Student: The target is a bacterial YCII-related domain-containing protein, possibly just one domain of it. The site is a largely hydrophobic helical surface with neighbouring strands and loops, and the binder is a nanobody.

Target sequence: MSYRAVEDFMPLALQHGPAHVARLHEFRDRGLLLMVGTFDEPMNGDAMGVFTTREAAEEFIAGDPFVLGGVVASHSVRPWNEVLHPG

Starting nanobody: EVQLVESGGGLVQPGGSLTLSCAASGSPISRYIMAWYRQAPGKKRELVAGIISETYISYMDSVKGRFTISRDNAKNSVYLQMNSLRAEDTAVYYCAAITIRPFEFNAYWGQGTLVTVSS

Structure prediction before any mutation:
């Protein structure tokens, strides 16, 4: 799963941040969200999440306060195969 | 690691004023987005005001024109001036030191200070 934030996302992210973090923890606790991160170079408000299934990623997006609250300008879900586990 | 301690909460009549303070230690507040959130009984925690940068301050619509957030980096402190208080402003108010990206919302929270607006 990939997100791209709107240009002026900071006020909306402050508004919706606590609920977004609660959803991240919920999906992690259910074993559905494996990892999530943001990018540097550029630090542009892009982010990526790794879920166990496409269905889990789509469920997360559908109820994500950052999507519903307008922080996320666009999102996509792509199948991904782990080649080497970091460790 | 930053620690935050709120103070200044109390009982106040509708139309009154109150100043909340947030003293920070362990790290300079200049490294964070500083914000106030509040949580009323049975409700979700909501943003009240945030200092995104020196020139970019965000307020929730219902407090705009009544509340003013400010910071003093030399004293490592953040303030919330609350004027024209209403019963709906009754909540526990939390100071937060925040770093943010999409998916990444990291906050250090204070313990909260109770504000009660009642006749």

How do they meet?

Tutor: Every structure and outcome here is computed from a predicted interface, not measured. Numbering runs sequentially along each chain, not by an antibody scheme. The nanobody's framework and CDR loops surround target Leu14, while CDR3 also reaches across to target Tyr3, Thr38 and Asp40. Each design mutates the best nanobody so far, the parent, and is compared with it.

Student: What about I100L+F105N? In CDR3, Ile100 touches target Met10, Ala13 and Leu14, and Phe105 lies against target Leu14, Gly17, Pro18 and Val21.

Tutor: The modelled interface deteriorates sharply, and the nanobody cannot be placed reliably. A small polar asparagine probably suits that hydrophobic patch poorly, though this design cannot separate the two mutations.

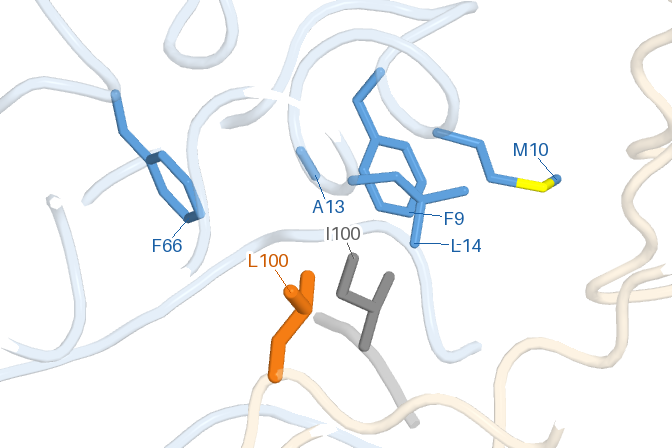
I100L near target Met10, Ala13 and Leu14, with the old side chain gray, the new one orange and target residues blue. Here and below, any dashes link polar atoms that lie close in one sampled model; the description keeps to bonds found in a majority of the models.

Student: And I33F? Ile33, in CDR1, rests on target Leu14.

Tutor: Here the modelled interface deteriorates. The pose is too uncertain to read contacts from, but a rigid ring may be too bulky among the residues surrounding target Leu14.

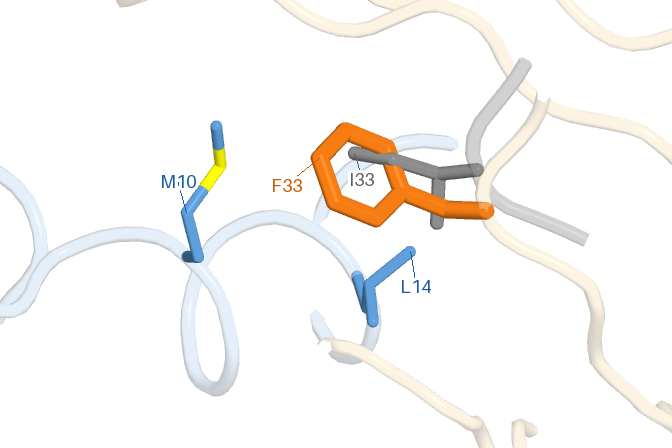
I33F beside target Met10 and Leu14.

Student: What does F105L do, where the binder's ring covers the target helix from Leu14 to Val21?

Tutor: It makes the modelled interface deteriorate, leaving no dependable pose. Leucine is still hydrophobic, so this position seems to need the ring's breadth too, perhaps to cover the flat spot at target Gly17.

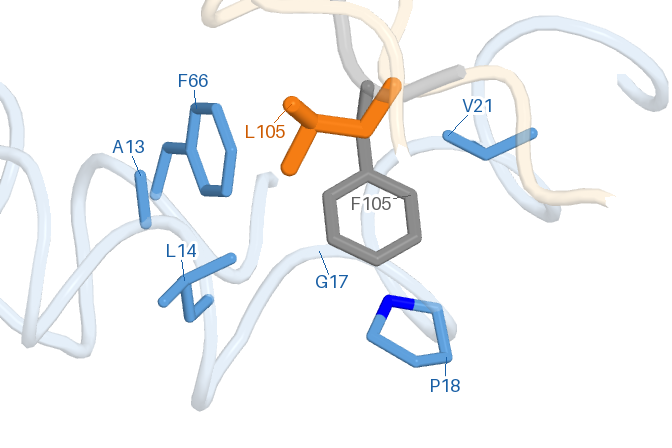
F105L with target Leu14, Gly17, Pro18 and Val21.

Student: Arg101 in CDR3 forms a salt bridge with target Asp40 and leans on target Met43. How does R101T fare?

Tutor: The modelled interface deteriorates, so the starting design remains the parent. No trustworthy placement emerges, but a short, neutral threonine presumably cannot replace the charge pairing.

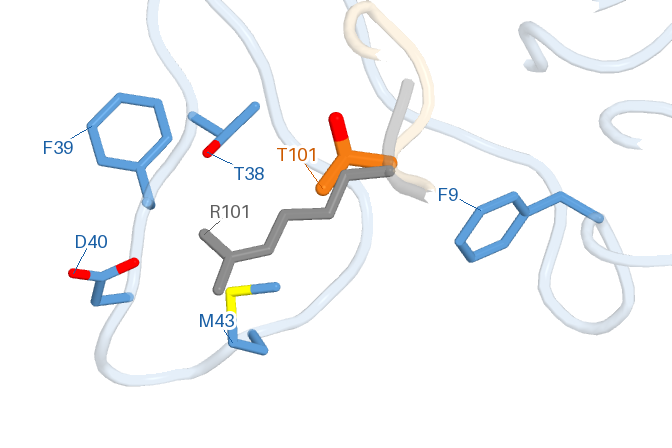
R101T near target Thr38, Asp40 and Met43.

Student: Take F103L+E104G, also in CDR3. Phe103 contacts target Tyr3 and Ala47, and Glu104 hydrogen-bonds to target Thr38.

Tutor: The modelled interface improves, and this becomes the parent. Leu103 keeps the ring's partners and adds target Ala5 and Phe66, while Gly104 only grazes target Thr38. Binder Ile52 leaves target Pro11, and binder Tyr56 loses its hydrogen bond to target Asp8. Leucine may fit the pocket better, or glycine may let the loop settle; neither can be credited alone.

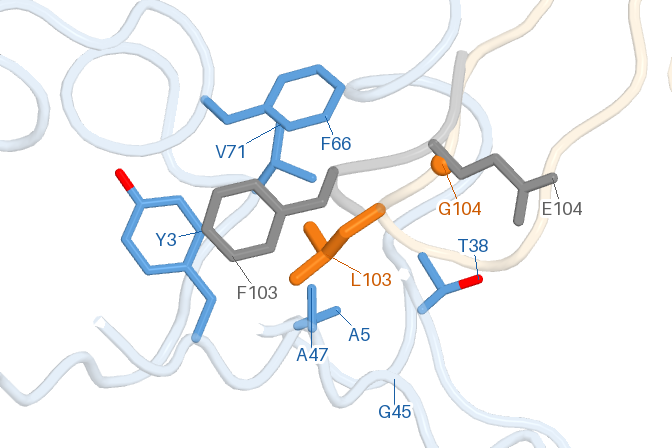
F103L+E104G, with the old binder laid onto the new pose, near target Tyr3, Ala5, Thr38, Ala47 and Phe66.

Student: What of R101I+F105Y? That changes the arginine paired with target Asp40 and the ring over target Gly17 and Pro18.

Tutor: With this pair the modelled interface deteriorates. Tyr105 keeps the same helix contacts, but Ile101 touches target Thr38 instead of Asp40 and Met43. The missing salt bridge is a plausible cause, though tyrosine's hydroxyl could also cost something.

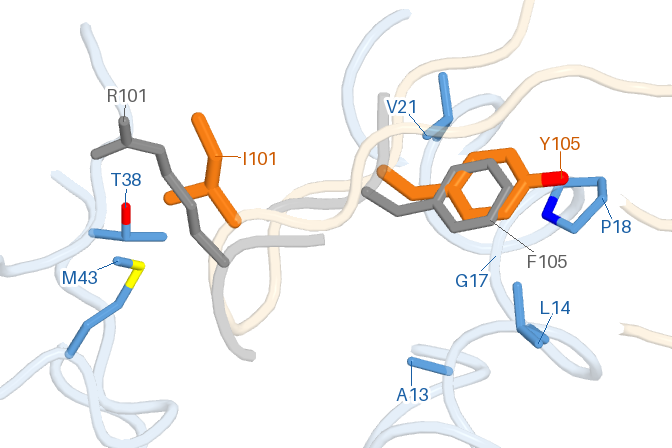
R101I+F105Y with target Leu14, Gly17, Pro18, Val21, Thr38 and Met43.

Student: Ser58 in CDR2 has no consistent contact with the target. What happens with S58V?

Tutor: The modelled interface improves, and the mutation is carried forward. Val58 meets target Pro11, likely extending the hydrophobic contact over that nonpolar ring.

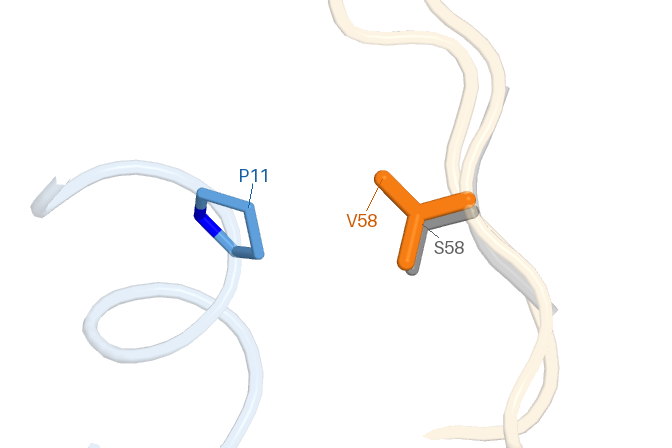
S58V beside target Pro11.

Student: And P102M? In this parent, CDR3's Pro102 sits against target Phe9, Met43 and Gly45.

Tutor: The modelled interface deteriorates. Met102 adds target Thr38 and Asn44, but binder Ile100 loses target Phe9, and binder Arg101 loses target Met43. The longer side chain seems to gain contacts at its neighbours' expense.

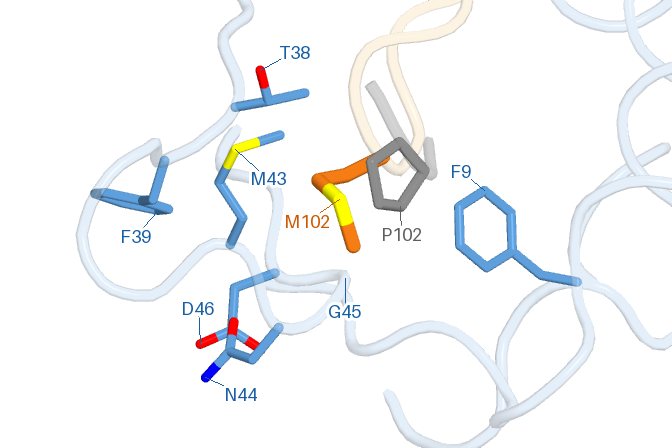
P102M among target Phe9, Thr38, Met43, Asn44 and Gly45.

Student: How about I33A+P102R? It replaces that same proline, plus Ile33, which now touches target Met10 and Leu14.

Tutor: There is a large deterioration in the modelled interface. Ala33 makes no lasting contact, and Arg102 lies along target Met43, Asn44 and Gly45, losing Phe9. Lost packing on the helix and extra bulk by the target loop may both contribute.

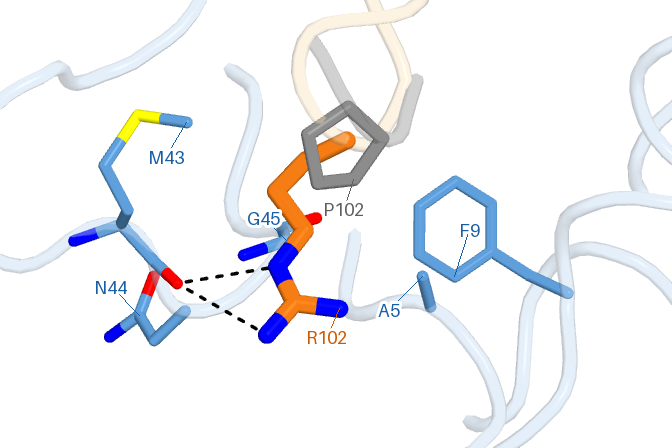
P102R near target Phe9, Met43, Asn44 and Gly45.

Student: Binder Leu103 sits among target Tyr3, Ala5, Ala47 and Phe66. Does L103I matter?

Tutor: It does: the modelled interface deteriorates. Ile103 keeps those partners and adds target Arg4 and Gly45, so its contacts do not explain the result. Branching next to the backbone may suit the loop less well.

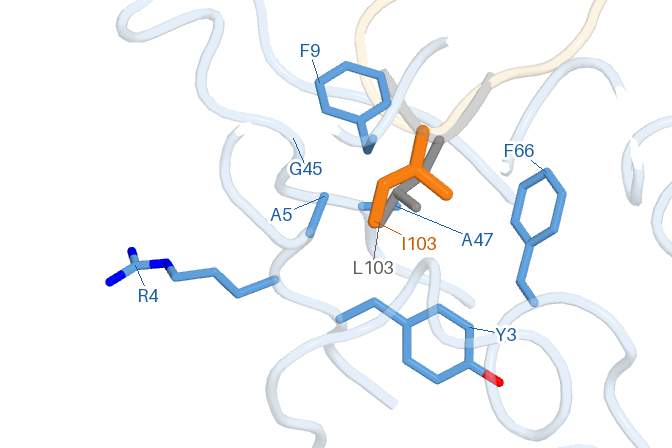
L103I among target Tyr3, Arg4, Ala5, Ala47 and Phe66.

Student: Consider Y56D+R101S. Tyr56 in CDR2 rests on target Pro11, while Arg101 touches target Thr38 and Met43 and pairs with Asp40.

Tutor: The modelled interface deteriorates greatly. Asp56 puts a negative charge near target Asp8, Ser101 retains only target Thr38, and binder Leu103 loses target Ala5 and Phe66. Repulsion at one acidic residue probably compounds the lost attraction at the other.

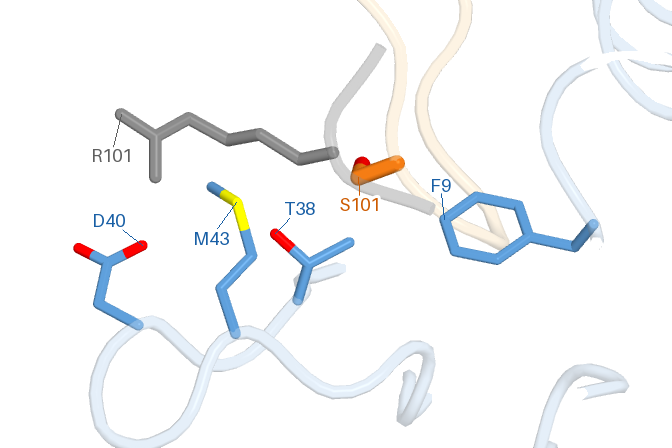
R101S with target Thr38, Asp40 and Met43.

Student: What does P102I do to the proline's place by target Phe9, Met43 and Gly45?

Tutor: The modelled interface deteriorates. Ile102 keeps target Phe9 and Gly45 but trades Met43 for Ala5 and Ala47. Binder Leu103 already uses those alanines, so crowding is possible.

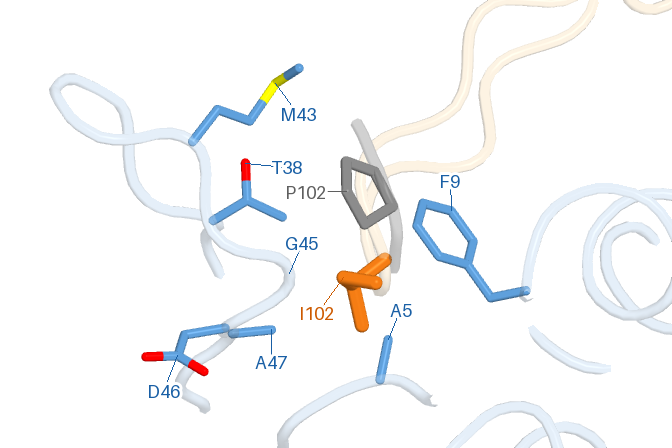
P102I near target Ala5, Phe9, Gly45 and Ala47.

Student: And P102G, starting from the same proline contacts?

Tutor: This time the modelled interface improves, giving a new parent. Gly102 hardly brushes the proline's partners, but binder Leu103 gains target Gly45, and binder Ile52 regains target Pro11, although other contacts with target Phe9 and Met10 go. Room and flexibility here may help the neighbouring leucine settle.

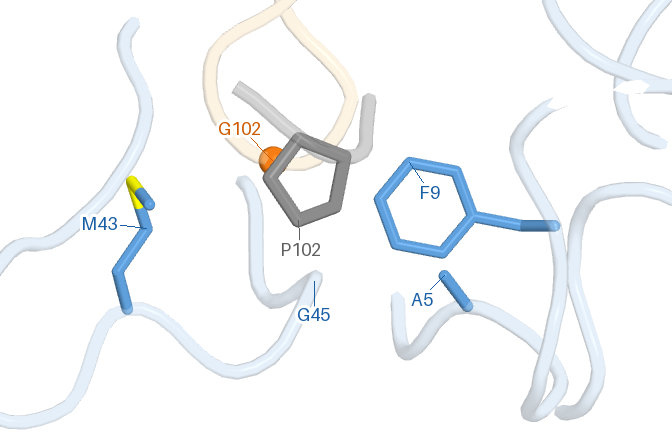
P102G beside target Phe9, Met43 and Gly45.

Student: What about Y56R+I100L? In this parent, Tyr56 again hydrogen-bonds to target Asp8 and touches Pro11, and Ile100 contacts target Met10 and Leu14.

Tutor: The modelled interface improves, and both mutations stay. Arg56 forms a salt bridge with target Asp8 while keeping Pro11, and Leu100 nestles against target Phe9, Met10 and Ala13. Either the charge pairing or the shifted packing could be responsible. It also hints that F105N was the main trouble in I100L+F105N, though that parent differed.

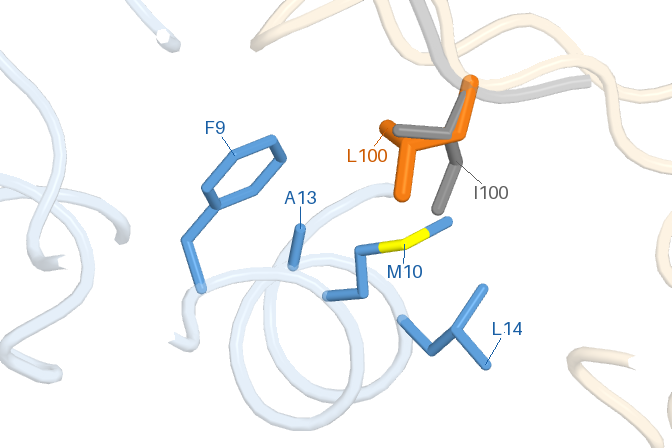
I100L with target Phe9, Met10, Ala13 and Leu14.

Student: How does R101F+L103M fare? Arg101 now has a backbone hydrogen bond to target Thr38, besides contacting Asp40 and Met43. Leu103 touches target Tyr3, Ala5, Gly45, Ala47 and Phe66.

Tutor: The modelled interface deteriorates. Phe101 keeps the backbone bond but loses the salt bridge and target Met43. Met103 loses target Ala47 and stretches to Val71 and Val72. The lost charge, a poorer pocket fit, or both may explain it.

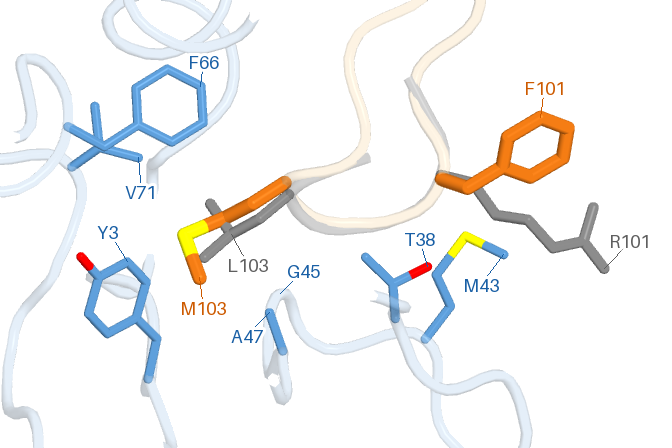
R101F+L103M near target Tyr3, Thr38, Met43, Ala47, Phe66 and Val71.

Student: Binder Gly102 only skims target Phe9, Met43 and Gly45. What follows from G102I?

Tutor: A steep deterioration of the modelled interface. Ile102 presses against those residues and target Asn44, but binder Arg101 loses its backbone bond to target Thr38 and its contact with Met43, and binder Leu103 loses target Gly45. Bulk here apparently displaces more useful neighbours.

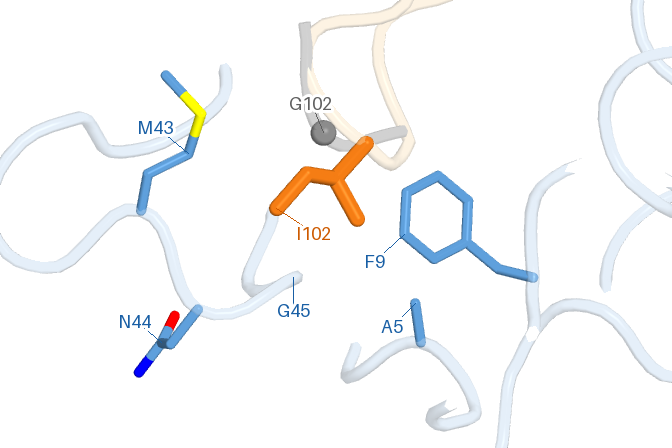
G102I among target Phe9, Met43, Asn44 and Gly45.

Student: And R56S+G104R? Arg56 engages target Asp8 and Pro11, while Gly104 scarcely reaches target Thr38.

Tutor: The modelled interface deteriorates. Ser56 has no stable target contact. Arg104 lies against target Thr38, and binder Arg101 loses its backbone bond to that residue. The cost could come from either position.

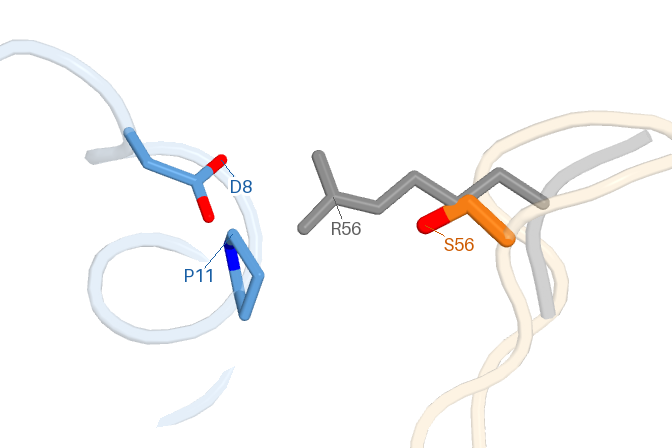
R56S beside target Asp8 and Pro11.

Student: What about R56Q alone, replacing the arginine that pairs with target Asp8 and covers Pro11?

Tutor: The modelled interface holds about level, and the parent stays. Gln56 makes only glancing contact with either residue, which suggests the salt bridge is dispensable. I100L may therefore have mattered more in Y56R+I100L, but that is an inference.

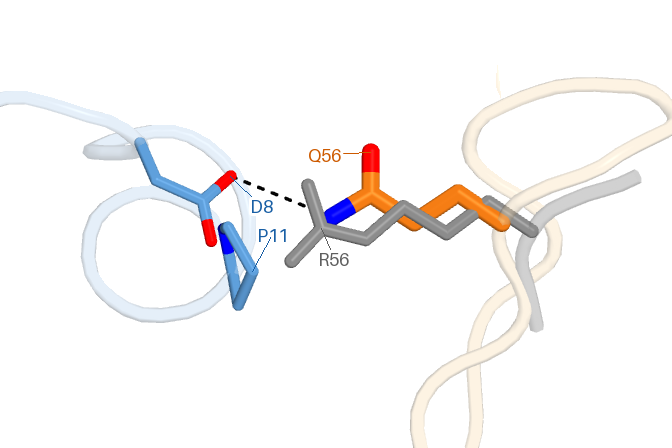
R56Q near target Asp8 and Pro11.

Student: Which design comes out best overall?

Tutor: The one carrying Y56R+S58V+I100L+P102G+F103L+E104G. Its modelled interface is greatly improved over the start and is confidently predicted.

Its sequence: EVQLVESGGGLVQPGGSLTLSCAASGSPISRYIMAWYRQAPGKKRELVAGIISETRIVYMDSVKGRFTISRDNAKNSVYLQMNSLRAEDTAVYYCAAITLRGLGFNAYWGQGTLVTVSS

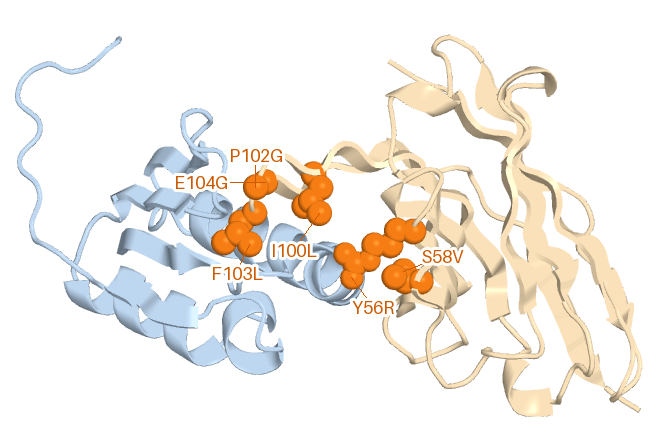
The whole final complex, with the target pale blue, the binder pale orange and side chains that differ from the start as orange spheres.

Student: So what does this target want from a binder?

Tutor: The predictions favor hydrophobic cover along its helical surface. Binder Ile33, Leu47, Ile52 and Ile98 gather around target Leu14, whose backbone hydrogen-bonds to binder Tyr37. Binder Val58 covers target Pro11, and binder Leu100 meets target Phe9, Met10 and Ala13. Binder Phe105 lays a broad ring over target Gly17 and Pro18, with binder Trp109 also on that proline.

By the strands and loops, they favor leucine at binder position 103, in the pocket around target Tyr3, Ala47 and Phe66, and arginine at 101 to pair with target Asp40. Glycine is preferred between them at 102. It also suits 104, though its effect there is never isolated. Binder position 56 accepts arginine or glutamine about equally.

They argue against bulk at binder position 102, a ring at 33, a smaller side chain at 105 and isoleucine at 103, as well as losing the arginine at 101 and, less certainly, placing a negative charge near target Asp8.